# Designing a minibinder against bacterial glutaredoxin

A phenylalanine on a helix, with acidic side chains nearby, marks this site on the target, a bacterial glutaredoxin.

Target sequence: MSESAQNDVPQSETAAGESDQAEVQAFIRETVTAHTVVLFMKGTAQFPQCGFSARAIQVLKECGVGQLVTVNVLDDPEVRQGVKDFSNWPTIPQLYVKGEFVGGTDVMNEMHTKGELAELLKEAGAVG

Starting binder, 85 residues: MSLEEFFERIREIGQKGSEEERQRAIERMKELAEKNPEVRKVAGGMSAEEVARETFRAASVGEYTRKHRKYARLFYEQYMKEANQ

Computed backbone of the complex, before any changes:
Amino acid sequence: MSESAQNDVPQSETAAGESDQAEVQAFIRETVTAHTVVLFMKGTAQFPQCGFSARAIQVLKECGVGQLVTVNVLDDPEVRQGVKDFSNWPTIPQLYVKGEFVGGTDVMNEMHTKGELAELLKEAGAVG
Amino acid sequence: MSLEEFFERIREIGQKGSEEERQRAIERMKELAEKNPEVRKVAGGMSAEEVARETFRAASVGEYTRKHRKYARLFYEQYMKEANQ
Repeated sequence: MSESAQNDVPQSETAAGESDQAEVQAFIRETVTAHTVVLFMKGTAQFPQCGFSARAIQVLKECGVGQLVTVNVLDDPEVRQGVKDFSNWPTIPQLYVKGEFVGGTDVMNEMHTKGELAELLKEAGAVG
Repeated sequence: MSLEEFFERIREIGQKGSEEERQRAIERMKELAEKNPEVRKVAGGMSAEEVARETFRAASVGEYTRKHRKYARLFYEQYMKEANQ
């Protein structure tokens, strides 16, 4: 009778991967819950490194956001993949407002056109 | 005070403070880093002043990578430790 099912296979998978992924997921969760508006992006607000990220920054500026937190995923490949896993959304950038995932650049553009993004940000107390 | 409030206080000083207020904040953060050996340990080869200035700069523009959060948390923990004395 094999006792390997009790002792062997789940043990190695759990020990090796859990700490890295759990720490990354905790970072993402803490960041989006601790700050009202968070944008995971390629580059920085001052120097976006991707057209989609640059557009997302432009949209937020046009909405009058006053307290934006940005996370440059190019500096941290584990966070870059981790945020896709966290939201179950395959692309960067990703906007979070009051801890809730809002969308990427296309969603932000659509909401902006309808005035809905500015309303969401104002309701969250983020326009300033 | 929460970590978020601590972070936002630094950002406000960086964005709206006088030059004197910004320098006082950086000097205070340098003192906190000198008193908390974990800050120097995570900073690698950076001095207490270099870590304080980088943490202040990043907070001032809202940049918040894992490294910056780690620094901010250590500053916050030392700040709260002294506030409770």

Every structure and outcome here is computed, and none is measured in an experiment. Each variant makes one mutation in the binder and is compared with the reference, the best design so far. Residues belong to the binder unless identified as the target's.

## Variant 1

Q: Loop residue Glu63 lies near the like-charged target Asp75. What does p.Glu63Val do?

A: It is predicted to diminish binding sharply, and no reliable complex emerges. Any relief from repulsion may be outweighed by valine's poor fit in this loop.

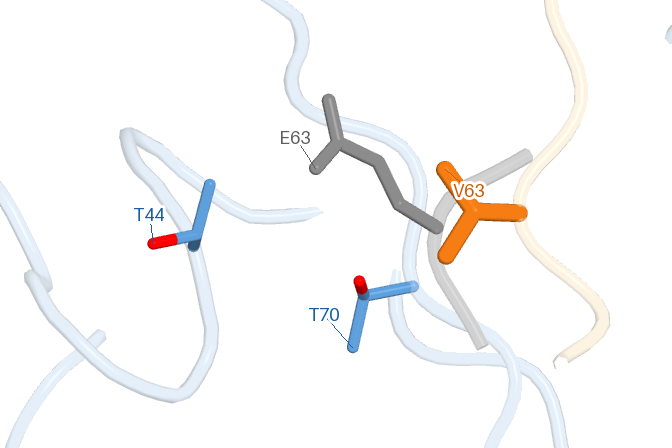
The p.Glu63Val site with target Thr44 and Thr70, showing the old side chain in gray, the new in orange and target residues in blue. Here and below, any dashes link polar atoms that lie close in one sampled model; the description keeps to bonds found in a majority of the models.

## Variant 2

Q: Arg66, in helix 5, touches target Phe27 and Val79 and forms salt bridges with target Asp76 and Glu78. How does p.Arg66Met fare?

A: It ranks far worse, with the binder's placement uncertain. Methionine keeps a long side chain but cannot form salt bridges, which suggests that the charge matters.

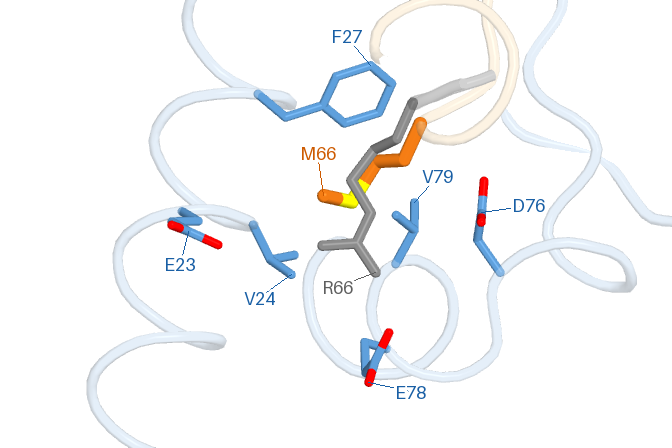
Mutation p.Arg66Met with target Phe27, Asp76, Glu78 and Val79.

## Variant 3

Q: What happens when p.Glu63Lys reverses the loop charge near target Asp75?

A: Predicted binding is much weaker, and no dependable arrangement is found. Since both valine and lysine lose, the starting contacts do not explain the preference for glutamate.

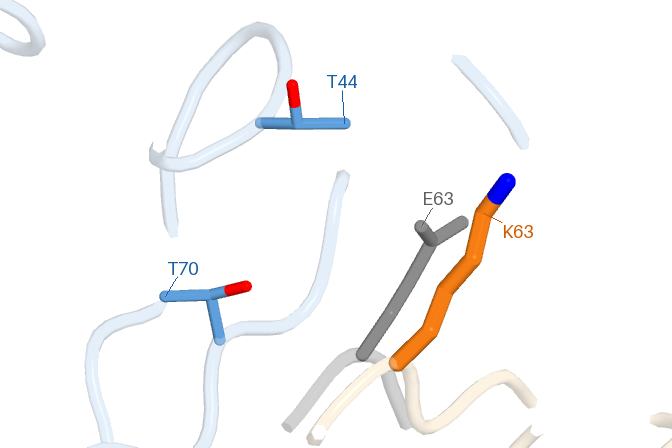
Mutation p.Glu63Lys with target Thr44 and Thr70.

## Variant 4

Q: Arg66 pairs with target Asp76 and Glu78. What follows from the shorter, polar side chain of p.Arg66Asn?

A: The calculation strongly disfavors it and cannot place the binder reliably. Polarity alone apparently cannot replace arginine's reach and charge.

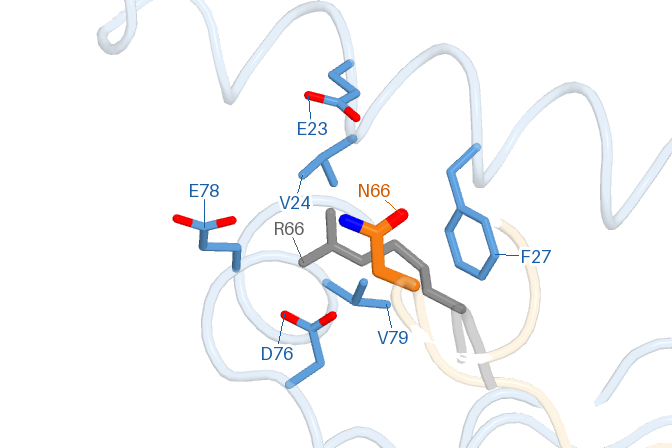
Mutation p.Arg66Asn with target Phe27, Asp76 and Glu78.

## Variant 5

Q: Glu4, in helix 1, rests against target Ala34 and His35. How does p.Glu4Lys compare?

A: It is predicted to boost binding and is carried forward. Lys4 keeps the contact with target Ala34 and hydrogen-bonds to target Thr36. Elsewhere, Glu63 meets target Thr44 and Arg69 hydrogen-bonds to target Thr31 and His35, while Phe7 and Tyr64 lose some packing. The gain may reflect the new lysine bond or this wider adjustment.

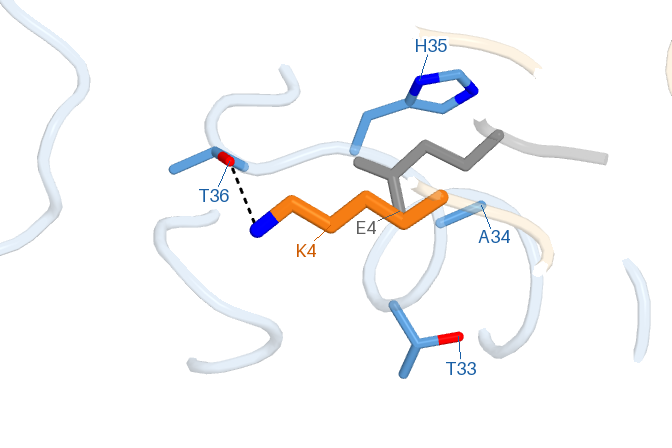
Mutation p.Glu4Lys with target Ala34, His35 and Thr36.

## Variant 6

Q: Loop residue Gly62 shares a backbone hydrogen bond with target Thr70. What is the effect of p.Gly62Val?

A: The variant ranks far worse and yields no trustworthy complex. A branched side chain probably crowds the loop or restricts the shape needed for backbone pairing.

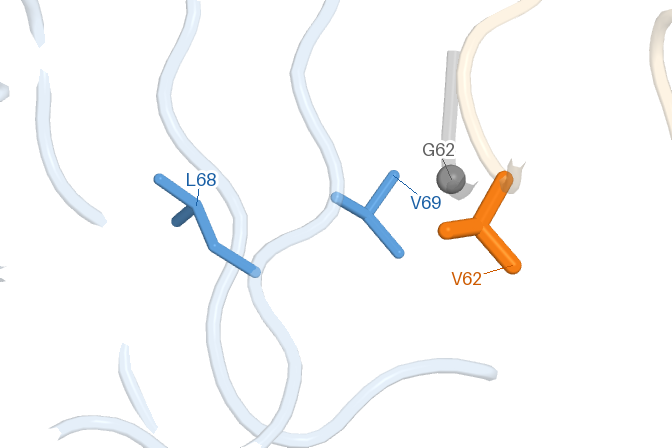
Mutation p.Gly62Val with target Leu68 and Val69.

## Variant 7

Q: Ile10, in helix 1, has no persistent contact with the target. Does p.Ile10Leu matter?

A: Predicted binding is weaker. Leucine also stays off the target, so the contacts offer no explanation, though packing within the binder may change.

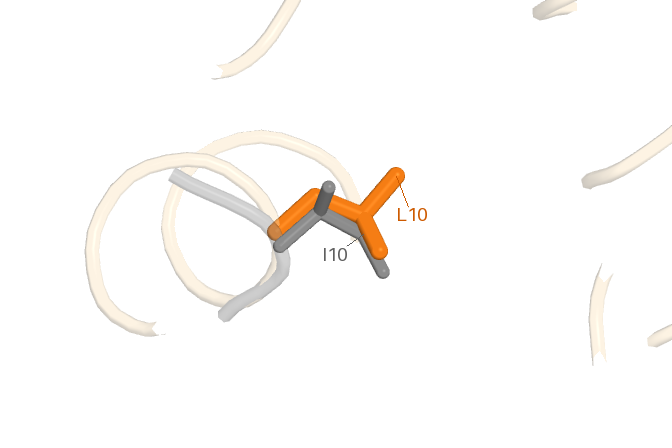
Mutation p.Ile10Leu, with no target residue near enough to draw.

## Variant 8

Q: With Lys4 present, Arg66 still engages target Phe27, Asp76 and Glu78. How does p.Arg66Asn fare in this setting?

A: It is again strongly disfavored, with no convincing binding geometry. Lys4 apparently cannot compensate for losing arginine's salt bridges.

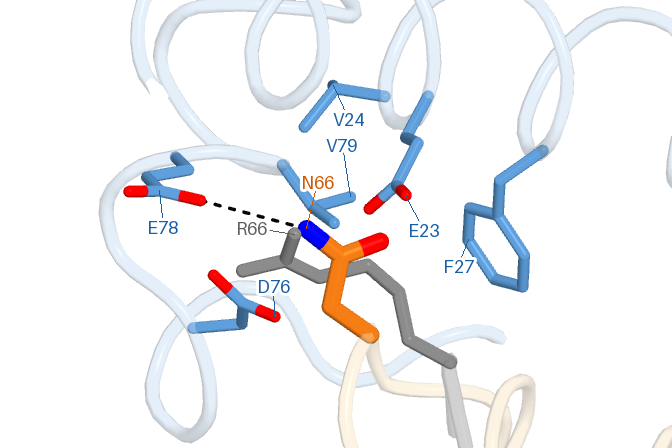
Mutation p.Arg66Asn with target Phe27, Asp76 and Glu78.

## Variant 9

Q: Gln78, in helix 5, makes no lasting target contact. What does p.Gln78Leu do?

A: It ranks worse than the reference. Leucine gains no consistent contact either, leaving the result unexplained by the interface.

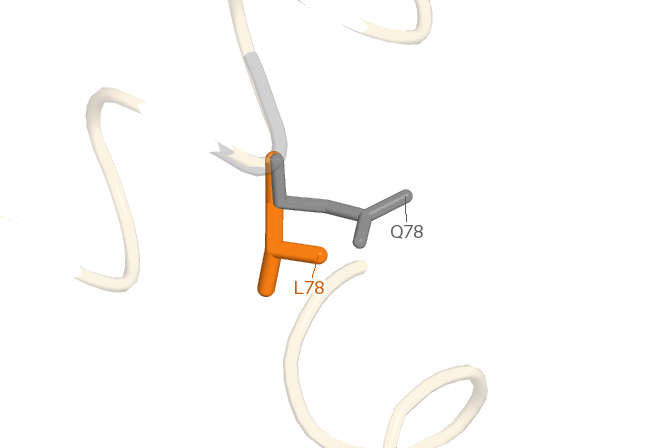
Mutation p.Gln78Leu, with the old binder overlaid on the new pose and no target residue close enough to show.

## Variant 10

Q: Leu3, in helix 1, lies against target Glu30 and Ala34. What comes of p.Leu3Asn?

A: Predicted binding falls steeply. Asn3 makes no stable target contact, the Lys4 bond to target Thr36 disappears, and Tyr64 shifts from target His35 to target Phe27 and Thr31. Leucine's nonpolar surface likely helps seat this end of the helix.

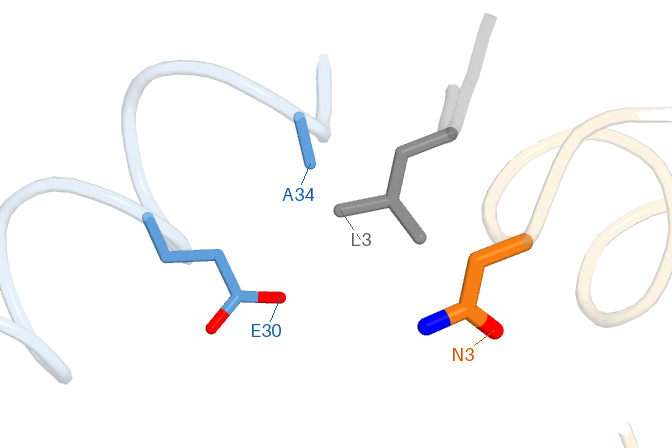
Mutation p.Leu3Asn with target Glu30 and Ala34.

## Variant 11

Q: Arg11, in helix 1, touches target Gln67 and hydrogen-bonds to the backbone of target Leu68. How does p.Arg11Ala rank?

A: It ranks far worse. Alanine loses both contacts, and Lys4 and Arg69 lose their hydrogen bonds to the target, although Arg69 gains a salt bridge with target Glu30. The long Arg11 side chain may steady the binder's overall position.

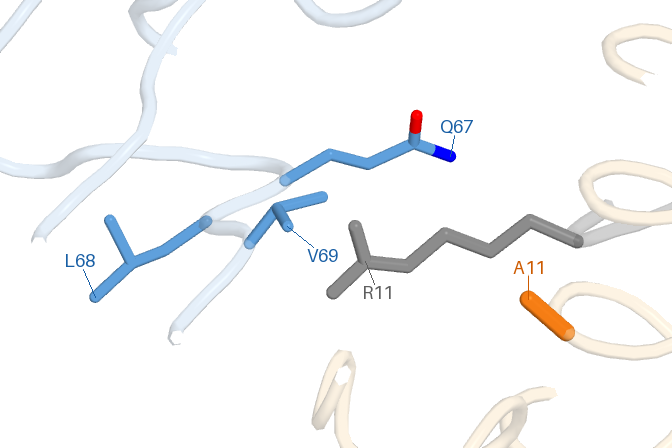
Mutation p.Arg11Ala with target Gln67, Leu68 and Val69.

## Variant 12

Q: Arg69, in helix 5, contacts target Phe27 and Glu30 and hydrogen-bonds to target Thr31 and His35. What does p.Arg69Met change?

A: Predicted binding is much stronger, and this variant becomes the reference. Met69 nestles against target Phe27, Glu30 and Thr31, while Phe7 gains contact with target Ala34 and His35. A flexible, nonpolar side chain seems to suit this helix face better than a charged one that is costly to bury.

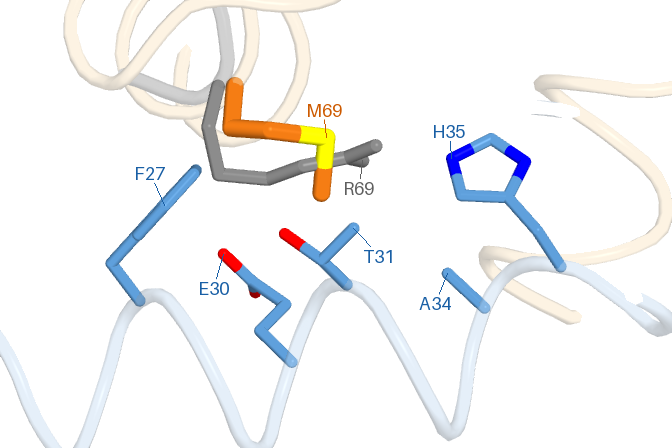
Mutation p.Arg69Met with target Phe27, Glu30, Thr31 and His35.

## Variant 13

Q: Phe7, in helix 1, now touches target Ala34 and His35. What is the result of p.Phe7Leu?

A: The calculation favors it, and it is kept in the reference. Leu7 touches only target His35, while Arg11 gains a hydrogen bond to the backbone of target Gln67. The smaller side chain may let helix 1 settle more comfortably.

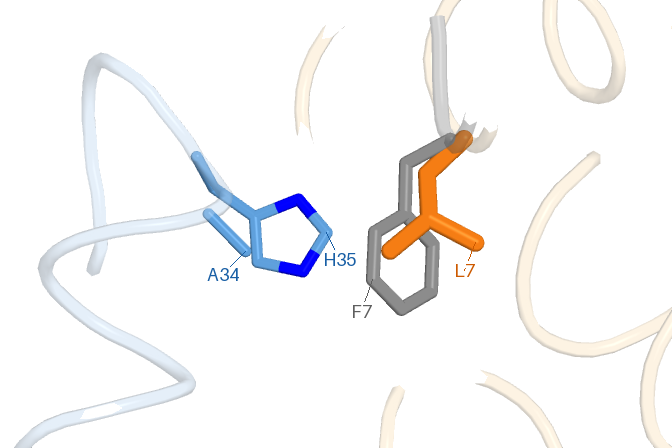
Mutation p.Phe7Leu with target Ala34 and His35.

## Variant 14

Q: Arg73, in helix 5, rests on target Glu30 and forms a salt bridge with it. How does p.Arg73Lys compare?

A: It ranks about the same, so the reference stands. Lysine preserves both interactions, and the loss of the Arg11 bond to the backbone of target Gln67 has no evident cost.

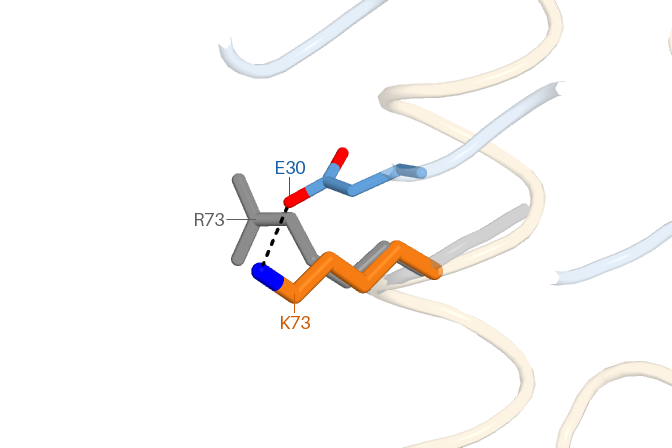
Mutation p.Arg73Lys with target Glu30.

## Variant 15

Q: Arg11 now hydrogen-bonds to the side chain of target Gln67 and the backbones of target Gln67 and Leu68. What happens with p.Arg11Leu?

A: The mutation is predicted to diminish binding. Leucine still touches target Gln67 but makes none of those bonds. Together with the alanine result, this suggests that packing only partly replaces arginine's hydrogen bonding.

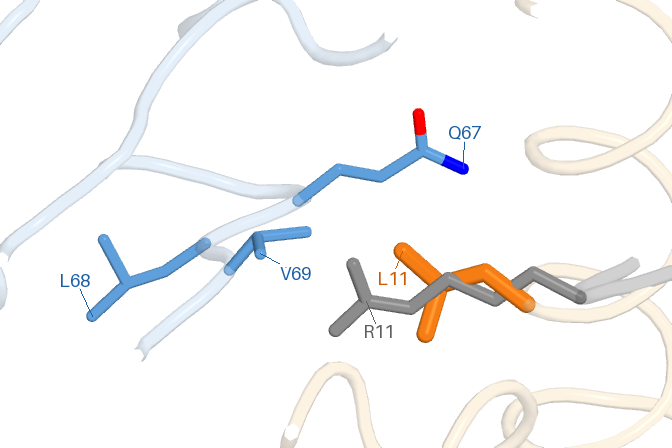
Mutation p.Arg11Leu with target Gln67, Leu68 and Val69.

## Variant 16

Q: Arg73 pairs with target Glu30. What does reversing its charge with p.Arg73Glu do?

A: Predicted binding is essentially unchanged, and Arg73 stays. Glu73 touches target Glu30 despite their like charges, and Lys70 loses its salt bridge with target Glu23. These charge pairs appear to contribute little, perhaps because water screens them.

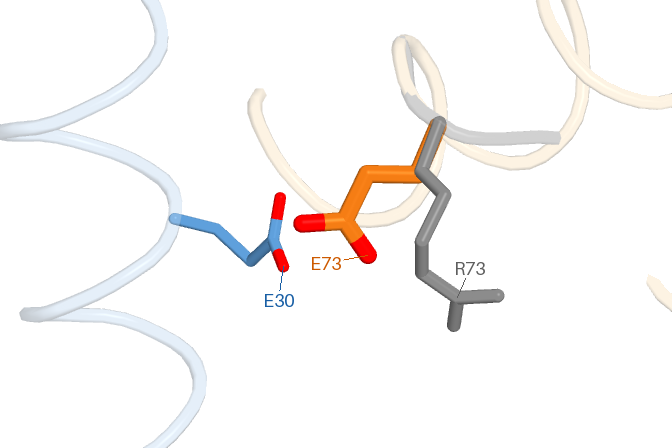
Mutation p.Arg73Glu with target Glu30.

## Variant 17

Q: Met69 lies against target Phe27, Glu30 and Thr31. How does the reversion p.Met69Arg fare with Leu7 present?

A: It ranks worse. Arginine keeps those contacts and restores hydrogen bonds to target Thr31 and His35, while Arg73 loses packing against target Glu30. The added bonds probably do not repay the cost of partly burying a charge.

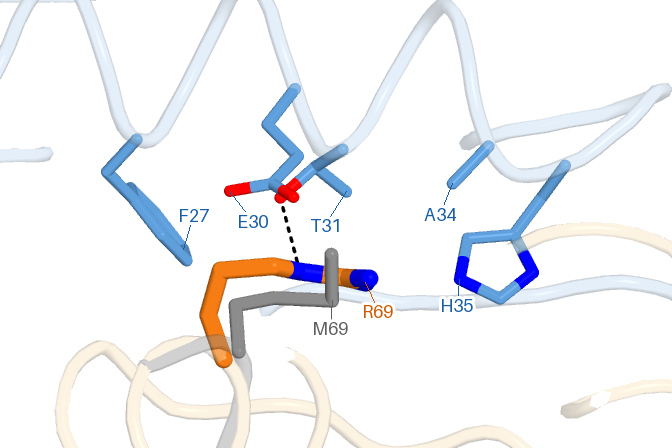
Mutation p.Met69Arg with target Phe27, Glu30, Thr31 and His35.

## Variant 18

Q: Arg66 now forms salt bridges with target Glu23, Asp76 and Glu78 and touches target Phe27. What follows from p.Arg66Ala?

A: The calculation strongly disfavors it. Ala66 touches target Asp76 and Val79, and its backbone hydrogen-bonds to target Asn72 and Asp75. Tyr64 and Thr65 also gain bonds, but Leu3, Lys4 and Arg11 lose contacts. The binder seems to shift without making up for the missing salt bridges.

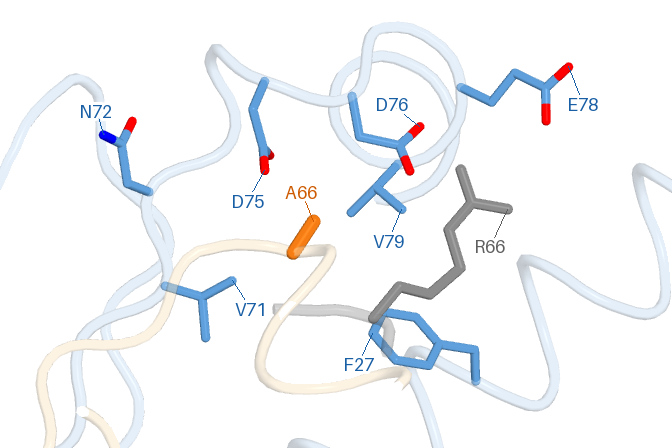
Mutation p.Arg66Ala with target Phe27, Asn72, Asp75, Asp76, Glu78 and Val79.

## Variant 19

Q: Met69 contacts target Phe27, Glu30 and Thr31. What does the aromatic ring of p.Met69Tyr do there?

A: Predicted binding is far weaker. Tyrosine keeps these partners and adds packing and a hydrogen bond with target His35. However, Arg66 loses its salt bridge with target Glu23, and Arg11 its bond to the backbone of target Gln67. The rigid ring may push the rest of the interface out of position.

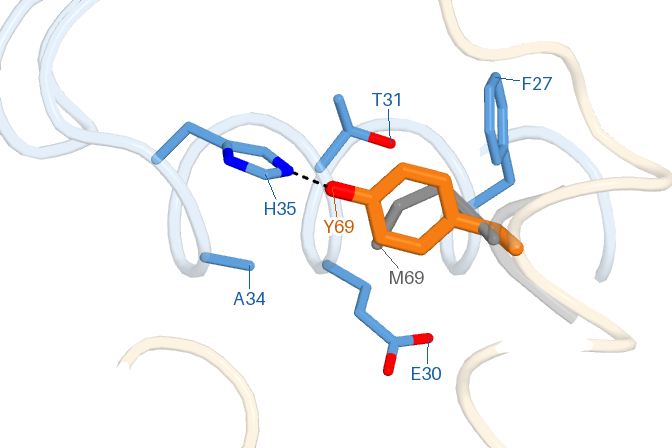
Mutation p.Met69Tyr with target Phe27, Glu30, Thr31 and His35.

## The final design

The best design is variant 13, which carries p.Glu4Lys, p.Phe7Leu and p.Arg69Met. It ranks far better than the start, and its interface is predicted with confidence.

Final sequence: MSLKEFLERIREIGQKGSEEERQRAIERMKELAEKNPEVRKVAGGMSAEEVARETFRAASVGEYTRKHMKYARLFYEQYMKEANQ

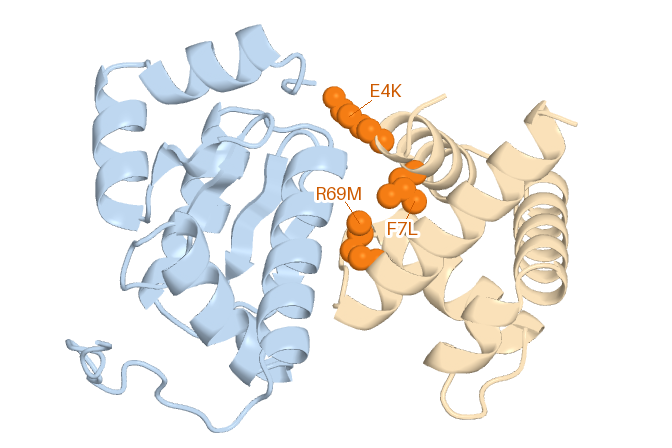
The whole final complex, with the target in pale blue, the binder in pale orange and side chains that differ from the start as orange spheres.

## What this target wants from a binder

In helix 5, the predictions favor a long, positive Arg66 reaching target Glu23, Asp76 and Glu78, alongside a flexible, nonpolar Met69, with both touching target Phe27. In the loop, they favor keeping Gly62 and Glu63, in a stretch where Gly62 and the unvaried Tyr64 pair with the backbone of target Thr70. In helix 1, they favor leucines at positions 3 and 7 against target Ala34 and His35, Lys4 reaching target Thr36, and Arg11 donating hydrogen bonds to target Gln67 and Leu68.

The predictions disfavor neutral replacements for Arg66, arginine or tyrosine at position 69, valine at 62, a small polar residue at 3 and nonpolar residues at 11. Position 73 tolerates either charge, whereas leucine at 10 or 78 ranks worse even without steady contact with the target.